# Pairing a minibinder with a thioesterase strand

An exposed β-strand poses a mixed chemical problem: its backbone needs hydrogen-bond partners, while its side chains alternate between greasy and polar. The site on this Sphingobacteriaceae thioesterase-superfamily protein combined such a strand, rich in isoleucine, with acidic helix residues and aromatic side chains nearby. All structures and binding outcomes here came from computation, not from experiment.

Target sequence: MNIDSYHYKTNIPIRFGDLNAFGVVNNDVFLTYFEMAHSGYWRQIVNWKSVSKGIIIQNAEINYKKPVRFNDELFAYVKISNLRNCSFEVDYILTILHAGEEDVCTTGKTVCVFFNYNTNKPERIPAIERQKMIDFEALVY

Starting 66-residue minibinder: MRRRRFNVEVEATVTVTNDGGDLTITISFSYRLSGGFDVDVEEVREAVLRAKKRAFREAVEKAERQ

Folding the sequences together gives this model.
């Protein structure tokens, strides 16, 4: 796992409703954290503005390494990998910052499909947005 | 005229593995969407996101009870 290959980082706000009775973030919340982080990437790096088209998660993998608590300062690193015609993979590293040190708490991957909500079908990733991901990630095509 | 309904069904299949003490959850989503005319696309998108979140949460809870 090479955090240095990630060029997008964002803070993830932990909400009170994310916690179980022991003050630990529920496992089912981490997919939402991945989505928050990727939405930030999509908005800021790709500058996507359409409401009728977007991404939908087809598959996900979540690897839990350390519990996350309300007072933890949580960050997400997001990287696009393996661009295809209508889909792409997103890799995630989540860290908690404590005393100036970031500890990896969660890692994961999503397989995302570019989707048209008017037609209810997958669609080819538009060339401009595809190129923005290639350029930002320094992918070789 | 009546607004034509849209339908969103999302199923999540979850597999839980423990390898060396680390927990891994893998998820596969199945989406079935149909819509009518004059449906607000943002409403469809929000419904899909809610259904996915619900499907995932329920699948994880079921897997954790086993």
């Amino acid at each position: 796992m090479n955090i240095d290959s990630y060029h997008y980082k964002t803070n993830i706000p932990i909400r009170f409703g994310d916690l179980n009775a022991f003050g630990v973030v529920n496992n089912d919340v981490f997919l939402t954290y991945f989505e928050m982080a990727h939405s930030g990437y999509w908005r800021q790096i790709v500058n996507w503005k359409s409401v009728s088209k977007g991404i939908i998660i087809q598959n996900a993998e979540i690897n839990y390494k350390k519990p996350v608590r309300f007072n933890d300062e949580l960050f997400a690193y997001v990287k696009i990998s393996n661009l295809r015609n209508c889909s792409f993979e997103v890799d995630y590293i989540l860290t908690i910052l404590h005393a100036g040190e970031e500890d990896v708490c969660t890692t994961g991957k999503t397989v995302c499909v570019f989707f048209n909500y008017n037609t209810n079908k997958p669609e080819r990733i538009p060339a401009i947005e595809r190129q923005k991901m290639i350029d930002f990630e320094a992918l070789v095509y | 005229m009546r607004r034509r309904r849209f339908n969103v069904e999302v199923e999540a299949t979850v597999t839980v593995t423990n390898d060396g003490g680390d927990l891994t959850i893998t998820i596969s989503f199945s989406y079935r969407l149909s819509g009518g005319f004059d449906v607000d696309v943002e409403e469809v998108r929000e419904a899909v996101l809610r259904a996915k979140k619900r499907a995932f949460r329920e699948a994880v809870e079921k897997a954790e009870r086993q």

The binder's second strand ran along target residues 56–64, with its helix alongside. Each round mutated the parent sequence, meaning the best design so far. Mutated positions always belong to the binder.

## Round 1: T26->R, K52->R

On the strand, T26 lay against target E61; on the helix, K52 formed a salt bridge with target E35. The pair brought a predicted gain and became the parent sequence. R26 added a salt bridge to target E61, while R52 kept its own and reached target I57. Long cationic side chains plausibly suited both acids.

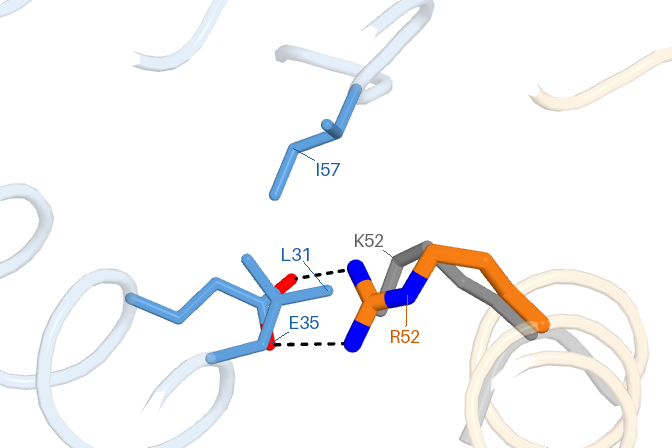
K52->R beside target L31, E35 and I57, with the old side chain gray, the new one orange and target residues blue, as in all close-ups. Each close-up shows one of several predicted models, with close polar atoms joined by dashes; the text follows the consensus of the predictions, so the two can differ.

## Round 2: F29->K, R52->K

Strand residue F29 rested on target L31 and I57, and R52 paired with target E35. The variant underperformed badly in silico, with no reliable placement. Lysine had already served at 52, so the likelier cause was a charge at 29, among hydrocarbon side chains.

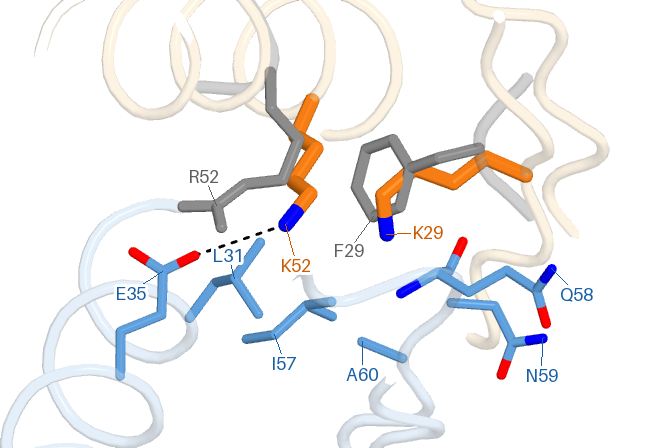
F29->K and R52->K near target L31, E35 and I57.

## Round 3: I25->G, R26->T

I25 covered target Y64 and bonded to the backbone of target I62; R26 bridged to target E61. A large predicted loss followed. G25 retained only the backbone bond, and T26 lost the salt bridge. Glycine probably also loosened the strand.

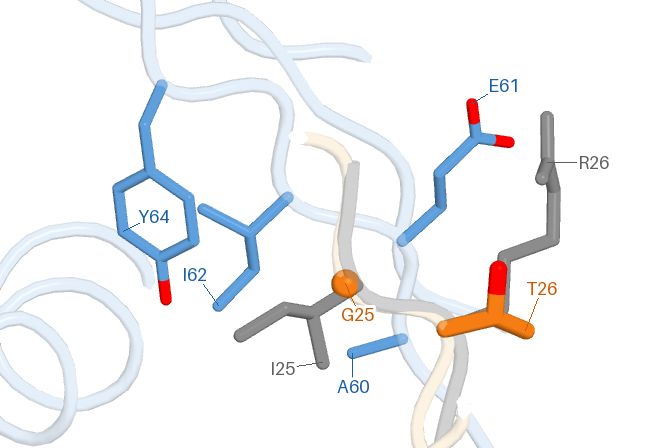
I25->G and R26->T near target E61, I62 and Y64.

## Round 4: I27->A, L33->I, V41->A

On the strand, I27 touched target A60 and L33 met target F115 and N120; helix residue V41 met target S52 and Y117. This combination outperformed the parent sequence in silico and replaced it. A27 kept just its backbone bond to target A60, while I33 and A41 retained their partners. Binder E42 reached target V51, and binder E61 no longer sat close to the like-charged target D28. Smaller side chains may have improved the seating, though no mutation was isolated.

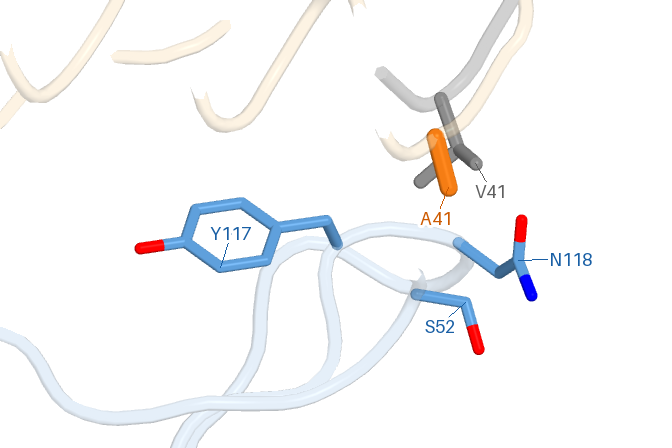
V41->A beside target S52, Y117 and N118.

## Round 5: I25->W, R26->N, I33->Y

The outgoing residues contacted target Y64, E61 and F115/N120, respectively. The predicted loss was large, and no dependable pose emerged. Two bulky aromatics may have crowded the strand just as it lost a charge pair.

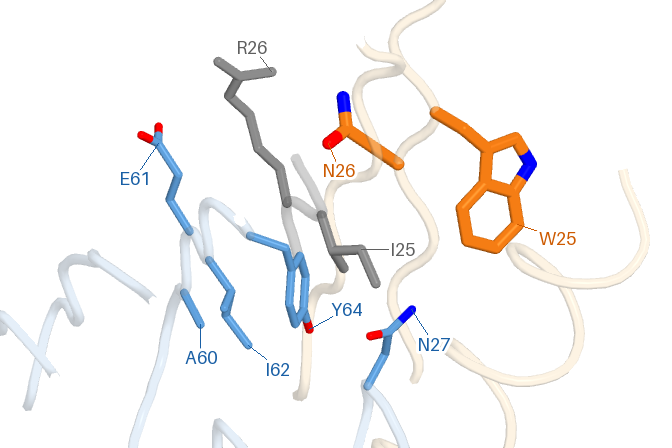
I25->W and R26->N, overlaid on the earlier pose, near target E61, I62 and Y64.

## Round 6: A27->Y, Y31->W

A27 bonded to the backbone of target A60. Strand residue Y31 lay over target I56 and I57, hydrogen-bonding to the latter's backbone. In silico, the variant underperformed by a wide margin. Y27 added packing on target A60 and I62, but W31 lost target I57 altogether. The larger rings perhaps disturbed the fit.

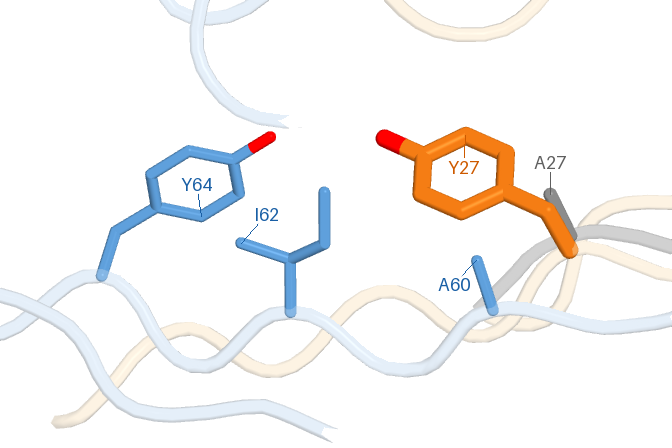
A27->Y near target A60, I62 and Y64.

## Round 7: I25->V, F29->Y, V60->T

I25 touched target Y64, F29 met target L31, I57 and Q58, and helix residue V60 leaned on target D28. The result was a large predicted loss. V25 preserved its contacts, Y29 lost its packing on target Q58, and T60 had no stable partner. Hydroxyls at two formerly nonpolar contacts may have been costly to bury.

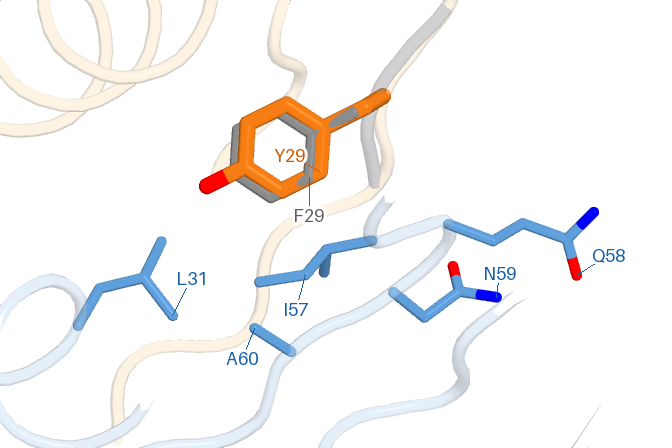
F29->Y near target L31, I57 and Q58.

## Round 8: F29->L, V44->I, R45->M

F29 sat on target L31, I57 and Q58; in the helix, V44 grazed target Y117 and R45 rested against it. The prediction was essentially unchanged, so the parent sequence stayed. L29 held target I57, and I44 and M45 both met target Y117. Hydrocarbon contact apparently sufficed, even though binder S28 lost its hydrogen bond to target N59.

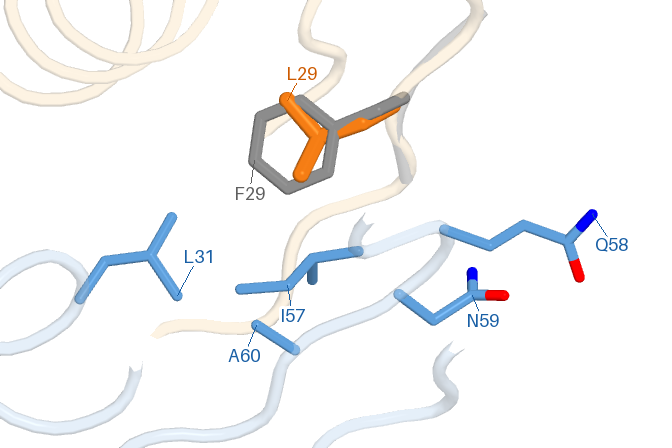
F29->L beside target L31, I57 and Q58.

## Round 9: F29->L, A41->G

Here the F29 substitution was paired with one at A41, which touched target S52 and Y117. The variant drew level in silico and was not kept. L29 again held target I57, while G41 traded packing for a backbone hydrogen bond to target N118. Position 29 seemed not to need a ring.

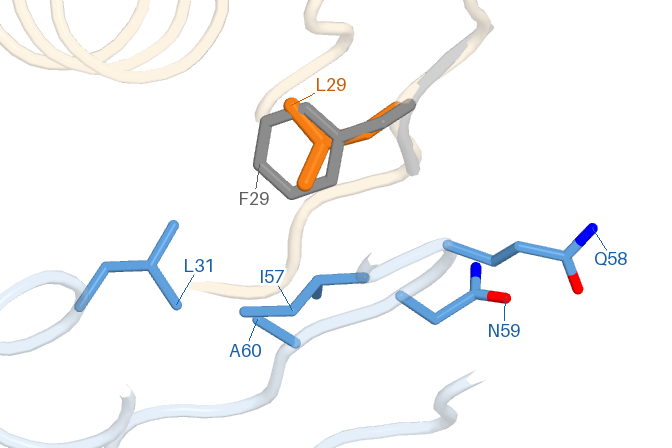
F29->L near target I57, Q58 and N59.

## Round 10: T24->Q, R52->L

Strand residue T24 touched target E61 and hydrogen-bonded to target N63; R52 met target L31 and E35. Together the mutations produced a large predicted loss. Q24 only brushed target K65, L52 found no lasting partner, and binder A41 and E42 lost packing. Removing both polar anchors probably let the binder shift.

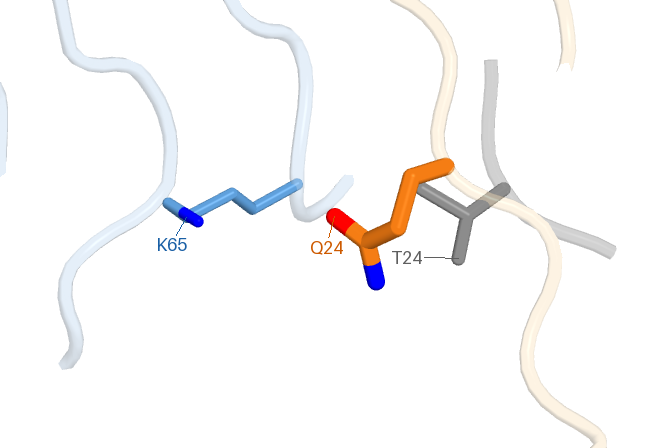
T24->Q near target K65, with the old binder overlaid on the new pose.

## Round 11: I25->V, I33->L, A41->G

These positions contacted target Y64, F115/N120 and S52/Y117, respectively. There was no clear predicted change, and the parent sequence stood. V25 and L33 kept their partners, and G41 again bonded to target N118. Valine's tolerance here suggested that round 7 had suffered from F29->Y, V60->T or both.

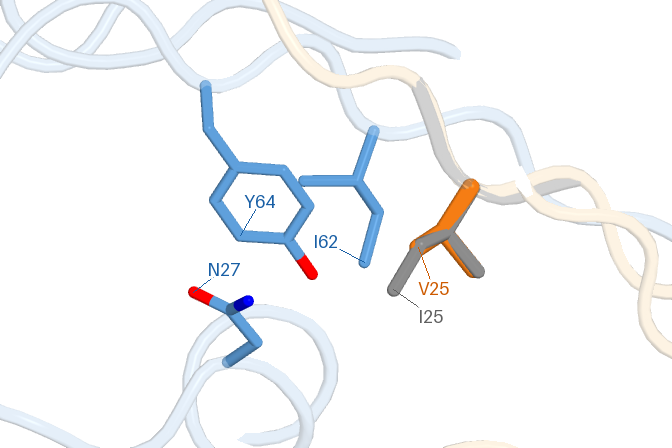
I25->V near target N27, I62 and Y64.

## Round 12: Y31->F, L49->K

Y31 offered its ring to target I56 and I57 and a hydrogen bond to that strand's backbone; helix residue L49 hardly reached target E35. The variant matched the parent sequence in silico without replacing it. F31 kept the packing but not the bond, and K49 made no persistent contact. The ring seemed to matter more than the hydroxyl.

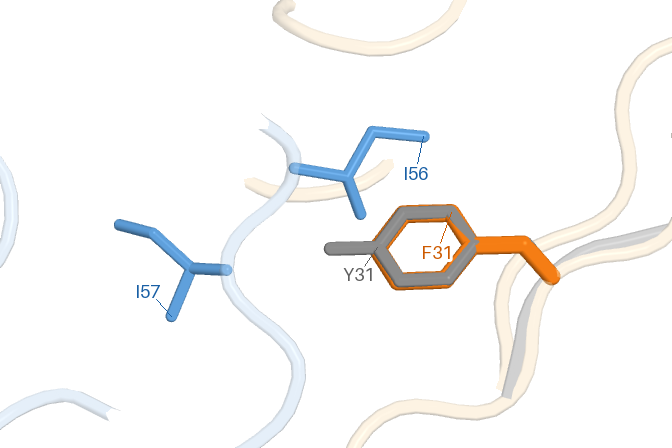
Y31->F against target I56 and I57.

## Round 13: T24->V, R26->Y, A27->V

T24 bonded to target N63, R26 to target E61, and A27 to the backbone of target A60. Neither a gain nor a loss was predicted, and nothing carried forward. V24, Y26 and V27 packed against those same partners. Strand-favoring residues may have offset the missing side-chain hydrogen bond and salt bridge.

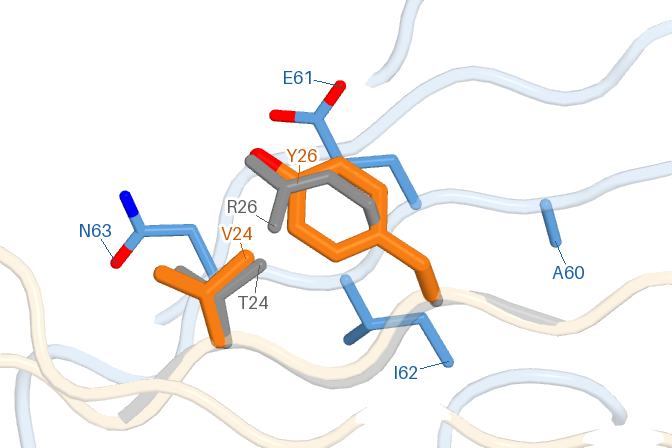
T24->V and R26->Y near target E61 and N63.

## Round 14: I33->A, R52->S, E64->D

I33 met target F115 and N120, R52 bridged to target E35, and helix residue E64 hydrogen-bonded to target N27. The variant underperformed in silico. A33 shifted to target Y117 and made a backbone bond to target N120, while S52 and D64 lost their polar links. New contacts elsewhere apparently could not repay the shortened side chains.

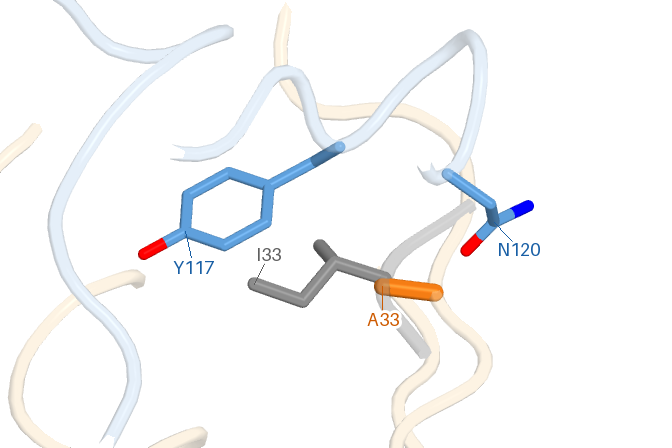
I33->A near target Y117 and N120, with the old binder overlaid on the new pose.

## Round 15: E42->A, R45->A

Helix residues E42 and R45 lay against target V51 and Y117. The computed outcome was a tie, leaving the parent sequence in place. Both alanines kept these contacts, suggesting that the charged tips had contributed little.

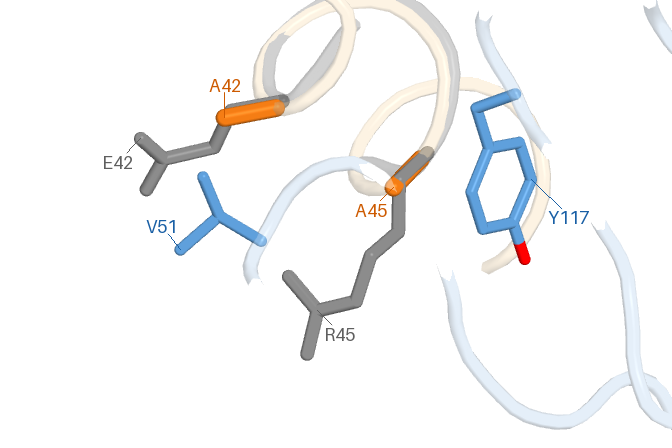
E42->A and R45->A beside target V51 and Y117.

## Round 16: A27->H, K53->N

A27 paired with the backbone of target A60, and helix residue K53 skimmed target T32. A large predicted loss came with no trustworthy pose. Since K53 had done little, the polar ring at 27 was the likelier problem, echoing the earlier tyrosine.

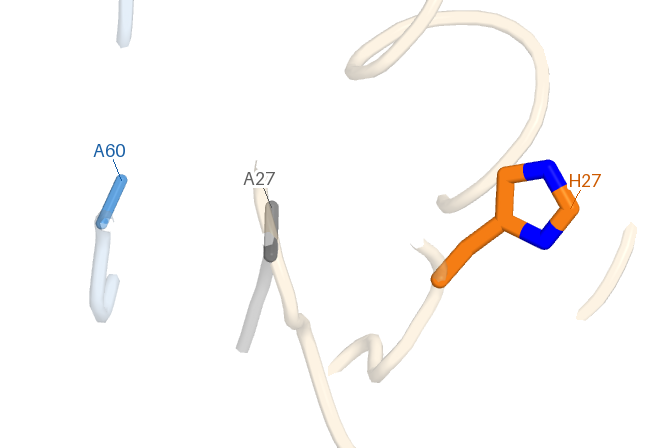
A27->H near target A60, overlaid on the earlier pose.

## Round 17: V48->K, V60->D

In the helix, V48 nestled against target I56 and Y117, and V60 against target D28. This variant underperformed heavily in silico. K48 left target I56 for target F115 and N120, while D60 made only glancing contact. A charge in a greasy patch and an acid facing an acid were both plausible penalties.

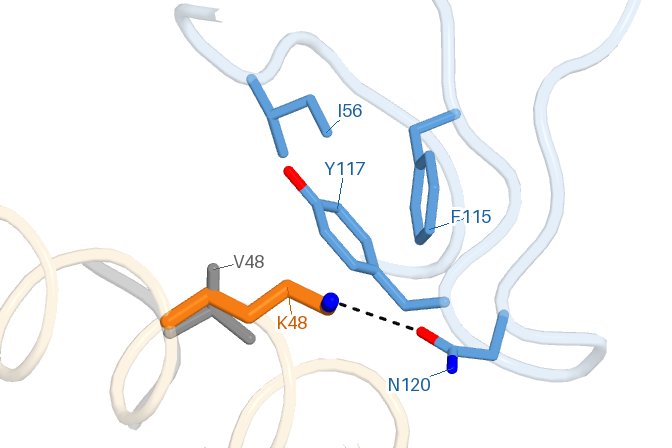
V48->K among target I56, F115, Y117 and N120.

## Round 18: R26->K, E64->S

R26 formed a salt bridge with target E61, and E64 a hydrogen bond with target N27. Performance in silico held steady, and the parent sequence was retained. K26 only packed on target E61, and S64 lost contact, so neither polar link appeared essential.

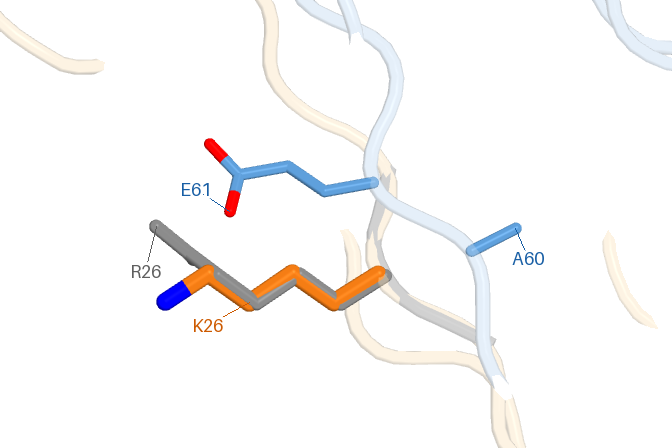
R26->K beside target A60 and E61.

## Round 19: S28->G, Y31->E, V48->S

S28 hydrogen-bonded to target N59, while Y31 and V48 both covered target I56. The variant suffered a large predicted loss and could not be placed with confidence. Stripping the nonpolar cover from that isoleucine, along with a more flexible strand, probably undermined the interface.

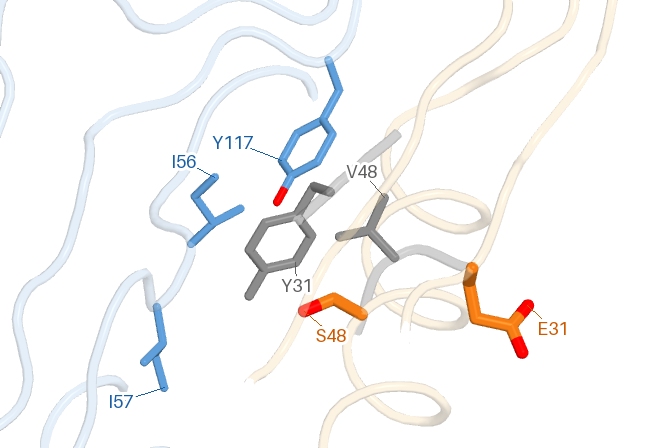
Y31->E and V48->S near target I56, I57 and Y117, overlaid on the earlier pose.

## What this target wants

The best design came from round 4 and carried T26->R, I27->A, L33->I, V41->A and K52->R. It far outperformed the start in silico, with a confidently modelled interface.

Final sequence: MRRRRFNVEVEATVTVTNDGGDLTIRASFSYRISGGFDVDAEEVREAVLRARKRAFREAVEKAERQ

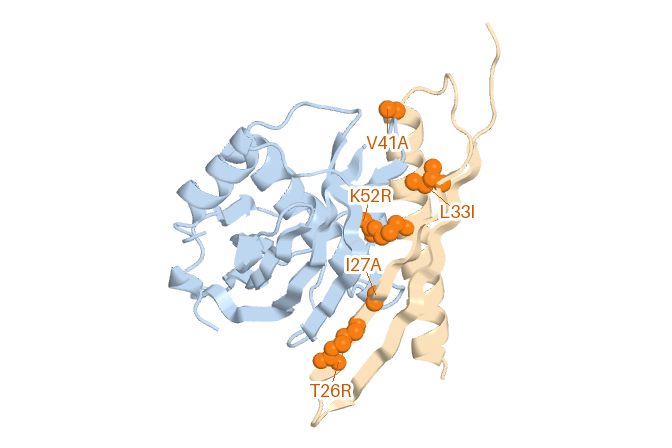
The final complex, with the target pale blue, the binder pale orange and side chains that differ from the start as orange spheres.

The predictions favor backbone pairing of binder positions 23, 25, 27 and 29 with target Y64, I62, A60 and Q58, supported by nonpolar side chains. On the binder, that means isoleucine or valine at 25, alanine or valine at 27, phenylalanine or leucine at 29, tyrosine or phenylalanine at 31, and isoleucine or leucine at 33. In the helix, they favor valine at 48 and 60, a small residue at 41, and arginine at 52 facing target E35. Binder positions 26, 42, 45 and 64 were more forgiving.

The predictions disfavor glycine in the paired strand, large rings at 25 or 27, polar or charged groups at 29, 48 or 60, an acid at 31, and removal of the cation at 52. These mutations were all tested in combination, so their individual effects remain inferences.